Fitting a minibinder to MOB kinase activator 3C

A binder for this site on MOB kinase activator 3C has to cover nonpolar side chains on a set of helices while accommodating the charged groups around them. The structures and outcomes here all come from computer prediction, with nothing measured in a laboratory.

The target sequence is MALCLKQVFSKDKTFRPRKRFEPGTQRFELYKKAQASLKSGLDLRSVVRLPPGENIDDWIAVHVVDFFNRINLIYGTMAERCSETSCPVMAGGPRYEYRWQDERQYRRPAKLSAPRYMALLMDWIESLINDEDVFPTRVGVPFPKNFQQVCTKILTRLFRVFVHVYIHHFDSILSMGAEAHVNTCYKHFYYFIREFSLVDQRELEPLREMTERICH

The starting minibinder is KMTFKEYIKEYLKKNAGSPSSKSSKSDLVELLFEGAYDYFILNGDVDLKEAYSLLKDFIKELK

The predicted pose of the binder on its target:
């Protein structure tokens, strides 16, 4: 299994979006409602609000999966520019260093390159989204009591992807013409985490000035 | 059964309108990302390097 991926690039062995929304399910319909609202031209602050009658954990679950996949795609388009050479330490400029910690190989916080950090992060989020004990998909199975804590950790780490991309790879964003797309994804993400108080405000400091400019 | 490339072409056809009507490079890039994402949701596994290569090719064709 692992050996057939030896020629696969560097650190992103089997990076791909995971479809968590099976057609015909309530969660897929909620996803479709969220996407339709996003395209409506309404203010993003309005778009992120919990629809009447919907369960907050379902709403959060839909958005976490959506943000994961969209941020994954954004990073993937510039991943060849994010190398062990260009980004030997996962960082948000000279002031912020991000160390990786998990319950497996990196029980103590480890200083890793940006591409290594991103690969571990995406694998870690994917494993949580696919874990039925964390993101249950069966009708009538409740979310775990710590669901929102898990989502906070996911979203805090996803925010760091925005930090790294904006600070270290903005030239790539501009050369593709993707600034408006990335900004819209970031604004949506920002308004969502603020609406539900899912990320500590101190974690948002690395992009505070940019956020004030584009989010008003 | 559409391929990624076929899907993106149809997506642009539906959503971009006339090429001369006002679509900036930025607007078309936005549609390319949205179309790519829509395809991922429908079909699951998509090779990101192939997706990126096709996006770059479409962007070049905008000029």
């Amino acid at each position: 299994m692992a050996l057939c991926l030896k020629q696969v690039f560097s650190k992103d062995k089997t990076f791909r979006p995971r479809k968590r929304f099976e057609p015909g399910t309530q969660r897929f319909e909620l996803y479709k409602k969220a996407q339709a609202s996003l395209k409506s031209g309404l203010d993003l602050r309005s778009v992120v609000r919990l629809p009447p009658g919907e369960n907050i954990d379902d709403w959060i679950a839909v958005h976490v999966v959506d943000f994961f996949n969209r941020i994954n795609l954004i990073y993937g388009t510039m991943a060849e520019r994010c190398s062990e050479t260009s980004c030997p330490v996962m960082a948000g400029g000279p002031r912020y260093e991000y160390r990786w910690q998990d319950e497996r190989q990196y029980r103590r916080p480890a200083k890793l390159s940006a591409p290594r950090y991103m690969a571990l992060l995406m694998d870690w989020i994917e494993s949580l989204i696919n874990d039925e004990d964390v993101f249950p998909t069966r009708v009538g199975v409740p979310f775990p009591k710590n669901f929102q804590q898990v989502c906070t950790k996911i979203l805090t780490r996803l925010f760091r992807v925005f930090v790294h991309v904006y600070i270290h790879h903005f030239d790539s964003i501009l050369s593709m013409g993707a600034e408006a797309h990335v900004n819209t994804c970031y604004k949506h993400f920002y308004y969502f985490i603020r609406e539900f108080s899912l990320v500590d405000q101190r974690e948002l400091e690395p992009l505070r000035e940019m956020t004030e400019r584009i989010c008003h | 059964k559409m391929t990624f490339k076929e899907y993106i072409k149809e997506y642009l056809k539906k959503n971009a309108g006339s090429p001369s009507s006002k679509s900036s490079k930025s607007d078309l890039v936005e549609l390319l990302f949205e179309g790519a994402y829509d395809y991922f949701i429908l079909n699951g596994d998509v090779d990101l390097k192939e997706a990126y290569s096709l996006l770059k090719d479409f962007i070049k064709e905008l000029k």

At the outset, the binder's second helix lays F33 against target L73, I74, T77 and H181, while its third helix reaches target F15 and M176. Every mutation is in the binder.

Binder F40 rests on target P17 and L73, and binder I41 on target Y31. Do F40I and I41G leave binding unchanged? No, predicted binding goes up, and this design becomes the running best. I40 meets target N69, and G41 grazes target R20 and Y31. Binder Y37 switches its hydrogen bond from target D66 to H181 and gains contact with L73. Together, the smaller residues may give it room to resettle.

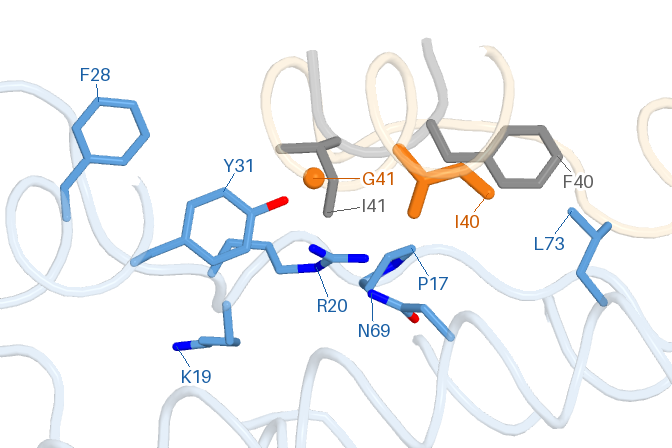
F40I and I41G are shown near target P17, Y31, N69 and L73, with old side chains gray, new ones orange and target residues blue. The close-ups each come from a single predicted structure, whose polar contacts are dashed; the discussion ignores those that don't recur across predictions.

Binder S26 skims target G177 and A180, I40 meets target N69, and K63 has no lasting contact. Do S26Q, I40L and K63S do anything to binding at all? Yes, they are predicted to weaken it and are dropped. L40 only brushes N69, and binder D47 leaves target T14. Leucine's different branching may fit less well, though Q26, which skims only G177, could also contribute.

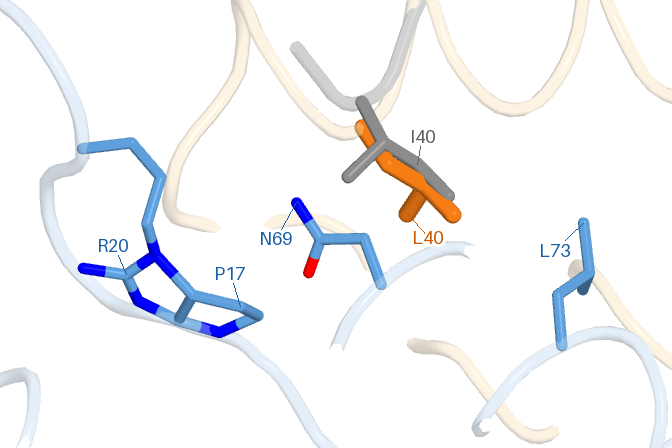
I40L is shown with target P17, R20, N69 and L73.

Binder K25 hydrogen-bonds to the target's S175 backbone, L42 touches target F28, V46 grazes target F15 and R16, and Y52 lies against target G76. Are K25Y, L42F, V46S and Y52M likely to hurt the interaction? Yes, predicted binding falls sharply, so the running best stands. The binder shifts, with Y25 bonding to the target's M176 backbone and M52 adding target L73. F42 keeps F28, while S46 loses steady contact. No single mutation can be blamed.

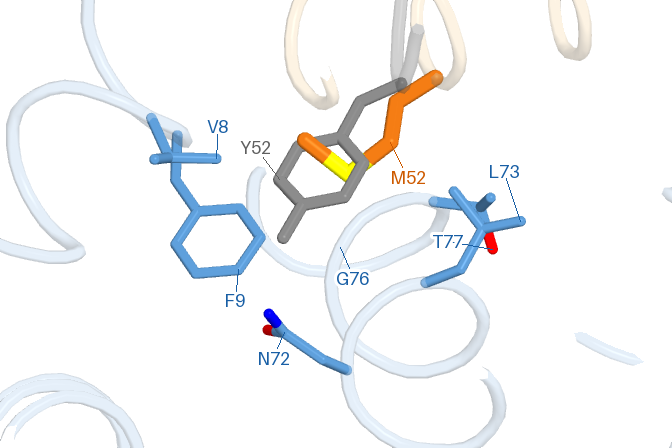
Y52M is shown with target N72, L73, G76 and T77.

Binder E30 and Y37 both hydrogen-bond to target H181, and Y37 also lies against target R70 and L73. With E30H and Y37L, would the binder hold on more firmly? No, about as firmly in the prediction, and neither is kept. H30 retains its bond. L37 cannot bond to H181 but still covers R70 and L73, and new hydrogen bonds from binder S26 to the target backbone may compensate.

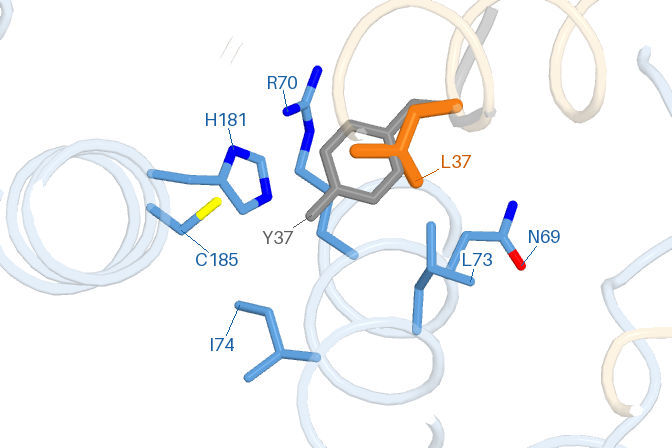
Y37L is shown with target N69, R70, L73 and H181.

Binder Y37 and I40 cover target R70, L73, H181 and N69, while D47 touches target T14 and K56 forms a salt bridge with target E80. Would a design with Y37E, I40S, D47H and K56Q bind more weakly than the running best, or more strongly? Far more weakly, by prediction, and it is discarded. No reliable bound position emerges. Losing nonpolar surface and a charge pair together is a plausible cause.

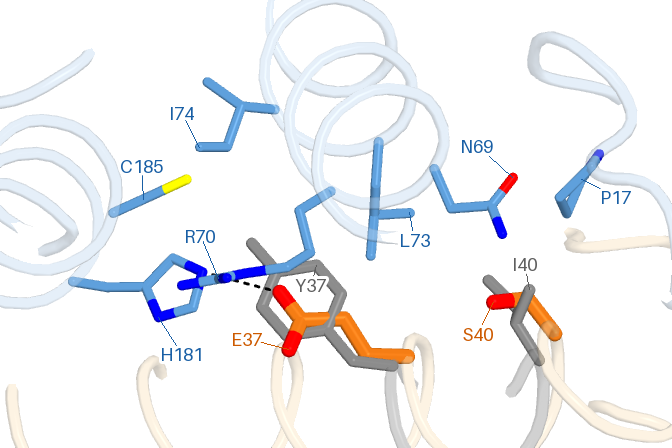
Y37E and I40S are shown with target N69, R70, L73 and H181.

Binder F33 nestles among target L73, I74, T77 and H181, L42 meets target F28, and L48 meets target F15 and N72. Is binding lower or higher after F33I, L42Y and L48Q? It is computed to be much lower, so these are dropped. The binder cannot be placed with confidence. Isoleucine may fail to fill the space of the F33 ring, although that change is not tested alone.

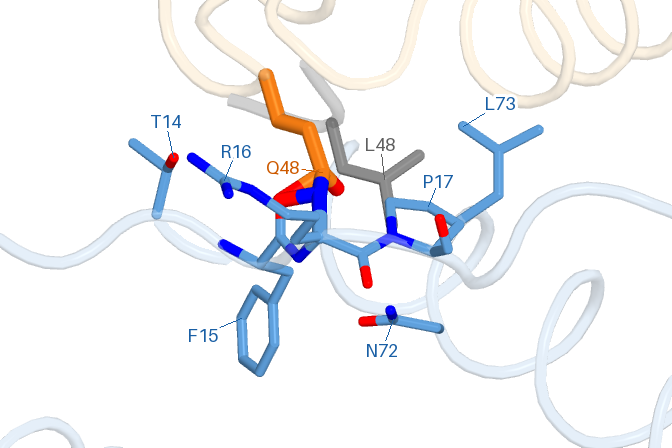
L48Q is shown with target F15, R16, N72 and L73.

In the binder's loop, G44 skims target P17, R18 and R20, and D47 rests on target T14. Do G44N and D47K leave binding unchanged? No, predicted binding goes down, and the running best stays. Both new residues make only glancing contacts. A positive lysine may be unwelcome beside this arginine-rich target loop.

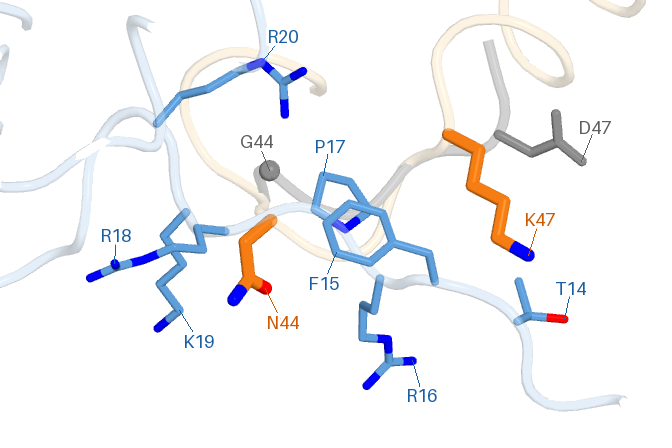
G44N and D47K are shown along target T14 through R20.

Binder D38 pairs with target K39, L42 touches target F28, and Y52 touches target G76. Do D38E, L42I and Y52V do anything to binding? Yes, they strengthen it in the prediction, and all are carried forward. E38 keeps the salt bridge, while I42 has no steady contact. V52 meets target G76 and T77, and binder K56 gains a hydrogen bond to the T77 backbone. Compact valine may let the helices sit closer, but the credit belongs to the set.

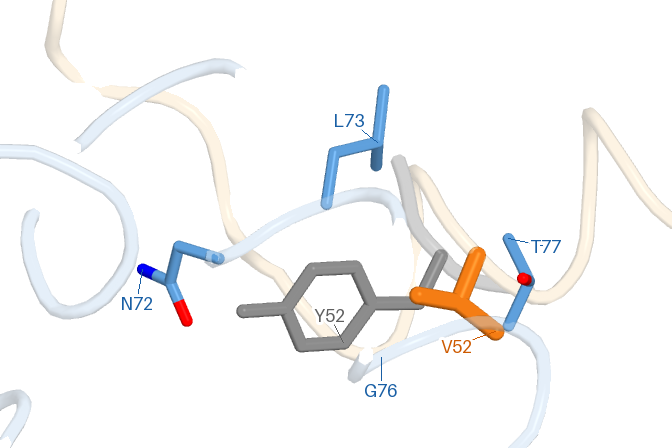
Y52V is shown with target N72, L73, G76 and T77.

Binder E38 pairs with target K39, whereas N43 has no regular partner. Are E38F and N43Q likely to hurt the interaction? Yes, the predicted loss is large, and neither is kept. The binder's placement becomes uncertain. Phenylalanine cannot balance the charge of K39 as aspartate and glutamate can, which makes E38F the likelier cause.

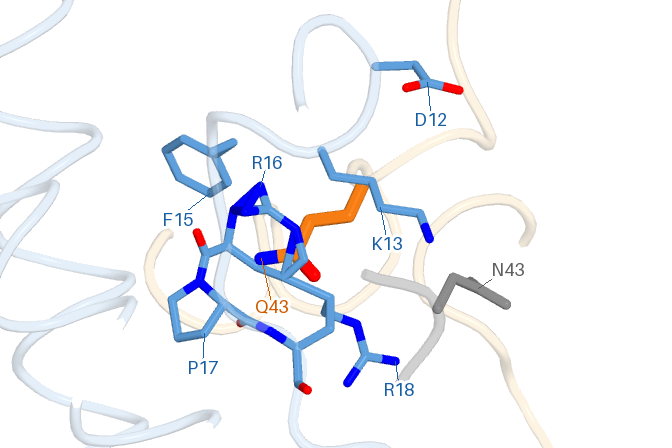
N43Q is laid onto the earlier design's pose near target D12, K13, F15 and R16.

Binder V29 lies against target G177 and A178, E34 pairs with target R70, D45 grazes target R16 and R18, and V52 covers target G76 and T77. With V29S, E34Y, D45Q and V52N, would the binder hold on more firmly? No, its modelled grip is far weaker, and the design is set aside. S29 bonds to the target's M176 backbone, Y34 meets target H181, Q45 meets R16, and N52 meets target L73 and G76. These contacts probably cannot repay the loss of the salt bridge and both nonpolar valines.

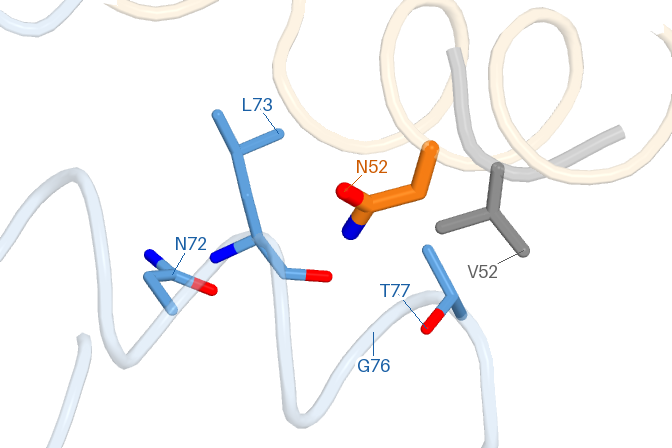
V52N is shown with target N72, L73, G76 and T77.

Binder G44 and D45 only brush target R16 and R18. Would a design with G44S and D45N bind more weakly or more strongly? Probably neither, as predicted binding is roughly equal, and the running best stays. Both positions lose steady contact, suggesting that those light touches contribute little.

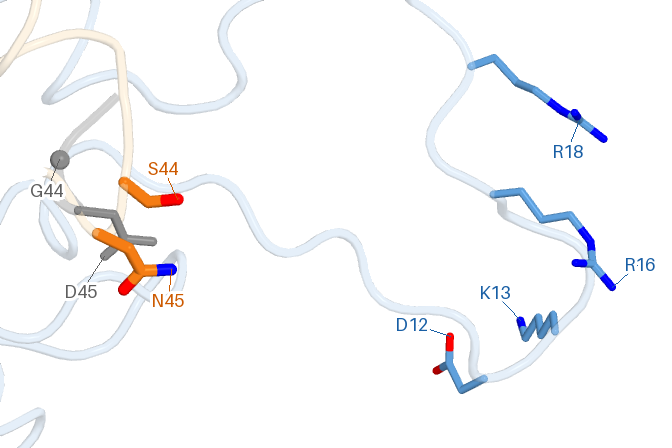
G44S and D45N are shown with target D12, K13, R16 and R18.

Binder E34 pairs with target R70, and D47 now skims target D12 and F15. Is binding lower or higher after E34D and D47S? It is predicted to be essentially the same, and neither is adopted. S47 still skims F15, while the shorter D34 gives up the salt bridge. That bridge therefore seems dispensable, and unlikely by itself to explain the earlier loss involving E34Y.

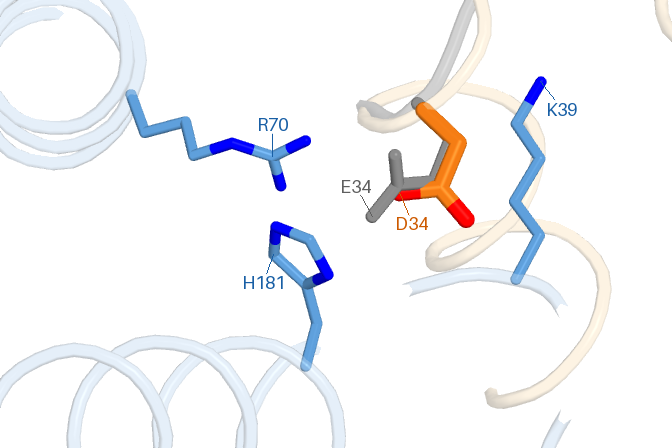
E34D is shown with target K39, R70 and H181.

Binder L48 rests on target F15 and L73, and I59 on target M176. Do L48R and I59K leave binding unchanged? No, predicted binding drops steeply, and both are rejected. R48 pairs with target E126 but sits near the positive target R16. K59 keeps M176 and pairs with target E80, which binder K56 loses. Repulsion and competition for a partner may outweigh the new salt bridges.

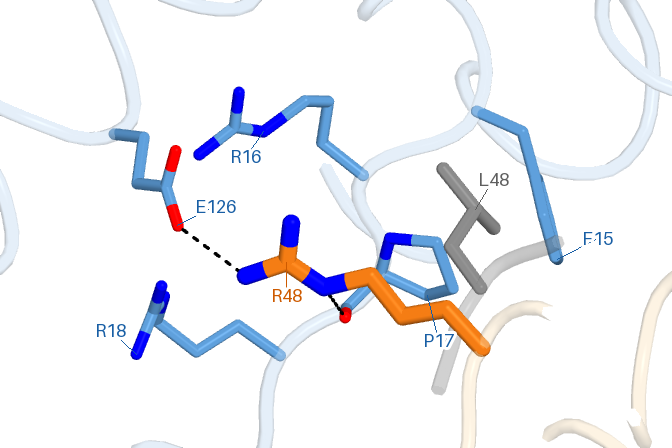
L48R is shown near target F15, R16 and E126, with the old binder laid onto the new pose.

Binder E30 hydrogen-bonds to target H181, N43 has no steady contact, L48 meets target F15 and L73, and L55 also meets L73. Do E30S, N43I, L48Q and L55M do anything to binding? Yes, they are predicted to strengthen it, giving a new running best. S30 touches H181 without the bond, Q48 only grazes target N72, and M55 keeps L73. The I43 backbone bonds to target R20, and binder I42 settles against target F28 and Y31. Better seating of this end of the helix may explain the gain.

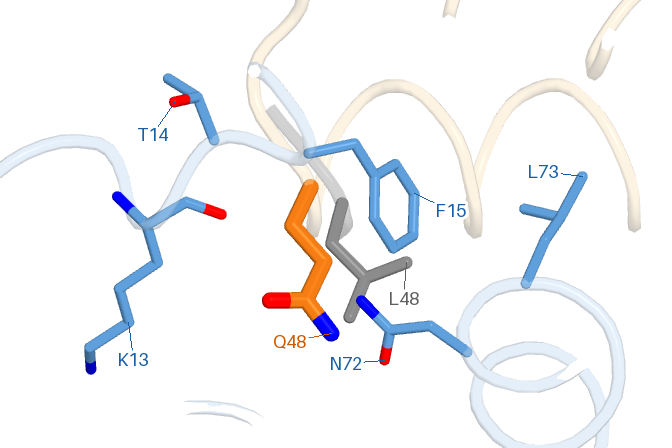
L48Q is shown with target T14, F15, N72 and L73.

Binder Y37 bonds to target H181, E38 pairs with target K39, K49 has no lasting contact, and I59 covers target M176. Are Y37F, E38Q, K49R and I59K likely to hurt the interaction? Yes, severely in the prediction, so the running best stands. No dependable pose remains to inspect. Since the Y37L design tolerates losing the tyrosine hydroxyl, the missing charge at 38 and the lysine at 59 are stronger suspects.

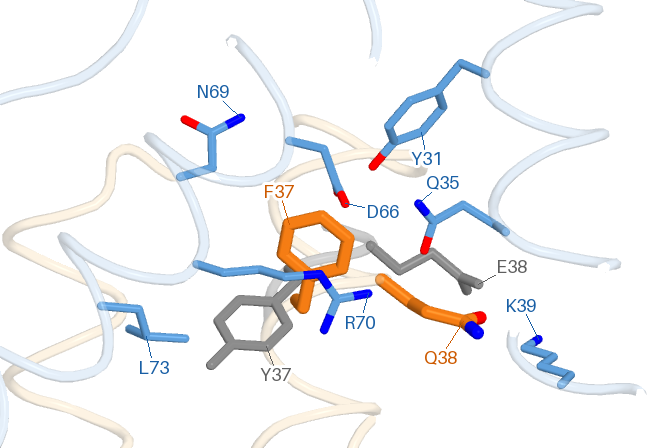
Y37F and E38Q are shown with target K39, N69, R70 and L73.

The best design overall carries E30S, D38E, F40I, I41G, L42I, N43I, L48Q, Y52V and L55M. Its interface is confidently modelled, and it is predicted to bind far better than the start.

Its sequence is KMTFKEYIKEYLKKNAGSPSSKSSKSDLVSLLFEGAYEYIGIIGDVDQKEAVSLMKDFIKELK

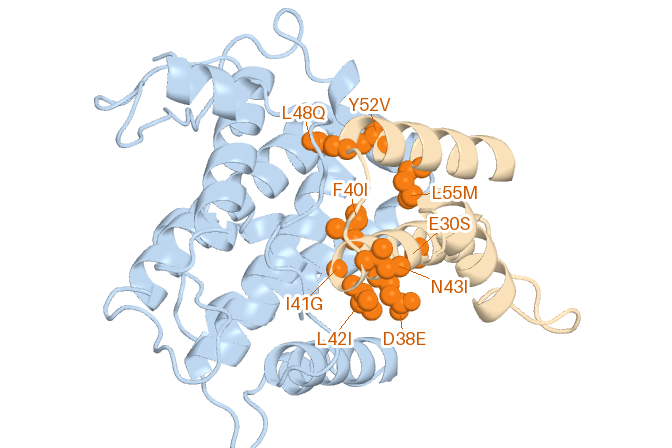
The final complex shows the target in pale blue and the binder in pale orange, with side chains that differ from the start as orange spheres.

The predictions favor a nonpolar center, with binder F33 and Y37 covering target L73 and H181. Leucine also serves at 37 when accompanied by H30. Around this center, they favor binder V29 against target G177 and A178, V52 against target G76, leucine or methionine at 55 against L73, and I59 against target M176. Binder I40 and G41 work as a pair, and in the best design positions 41 to 43 offer backbone hydrogen bonds to target R20 and F21. Among the charges, the predictions favor an acid at binder 38 for target K39 and lysine at 56 for target E80, while the glutamates at 30 and 34 appear replaceable.

Because the mutations come in groups, the cautions are inferences. The predictions disfavor designs that remove the ring at binder 33 or the acid at 38, put small polar or acidic residues at 29, 37, 40 or 52, or add positive charge at 47, 48 or 59.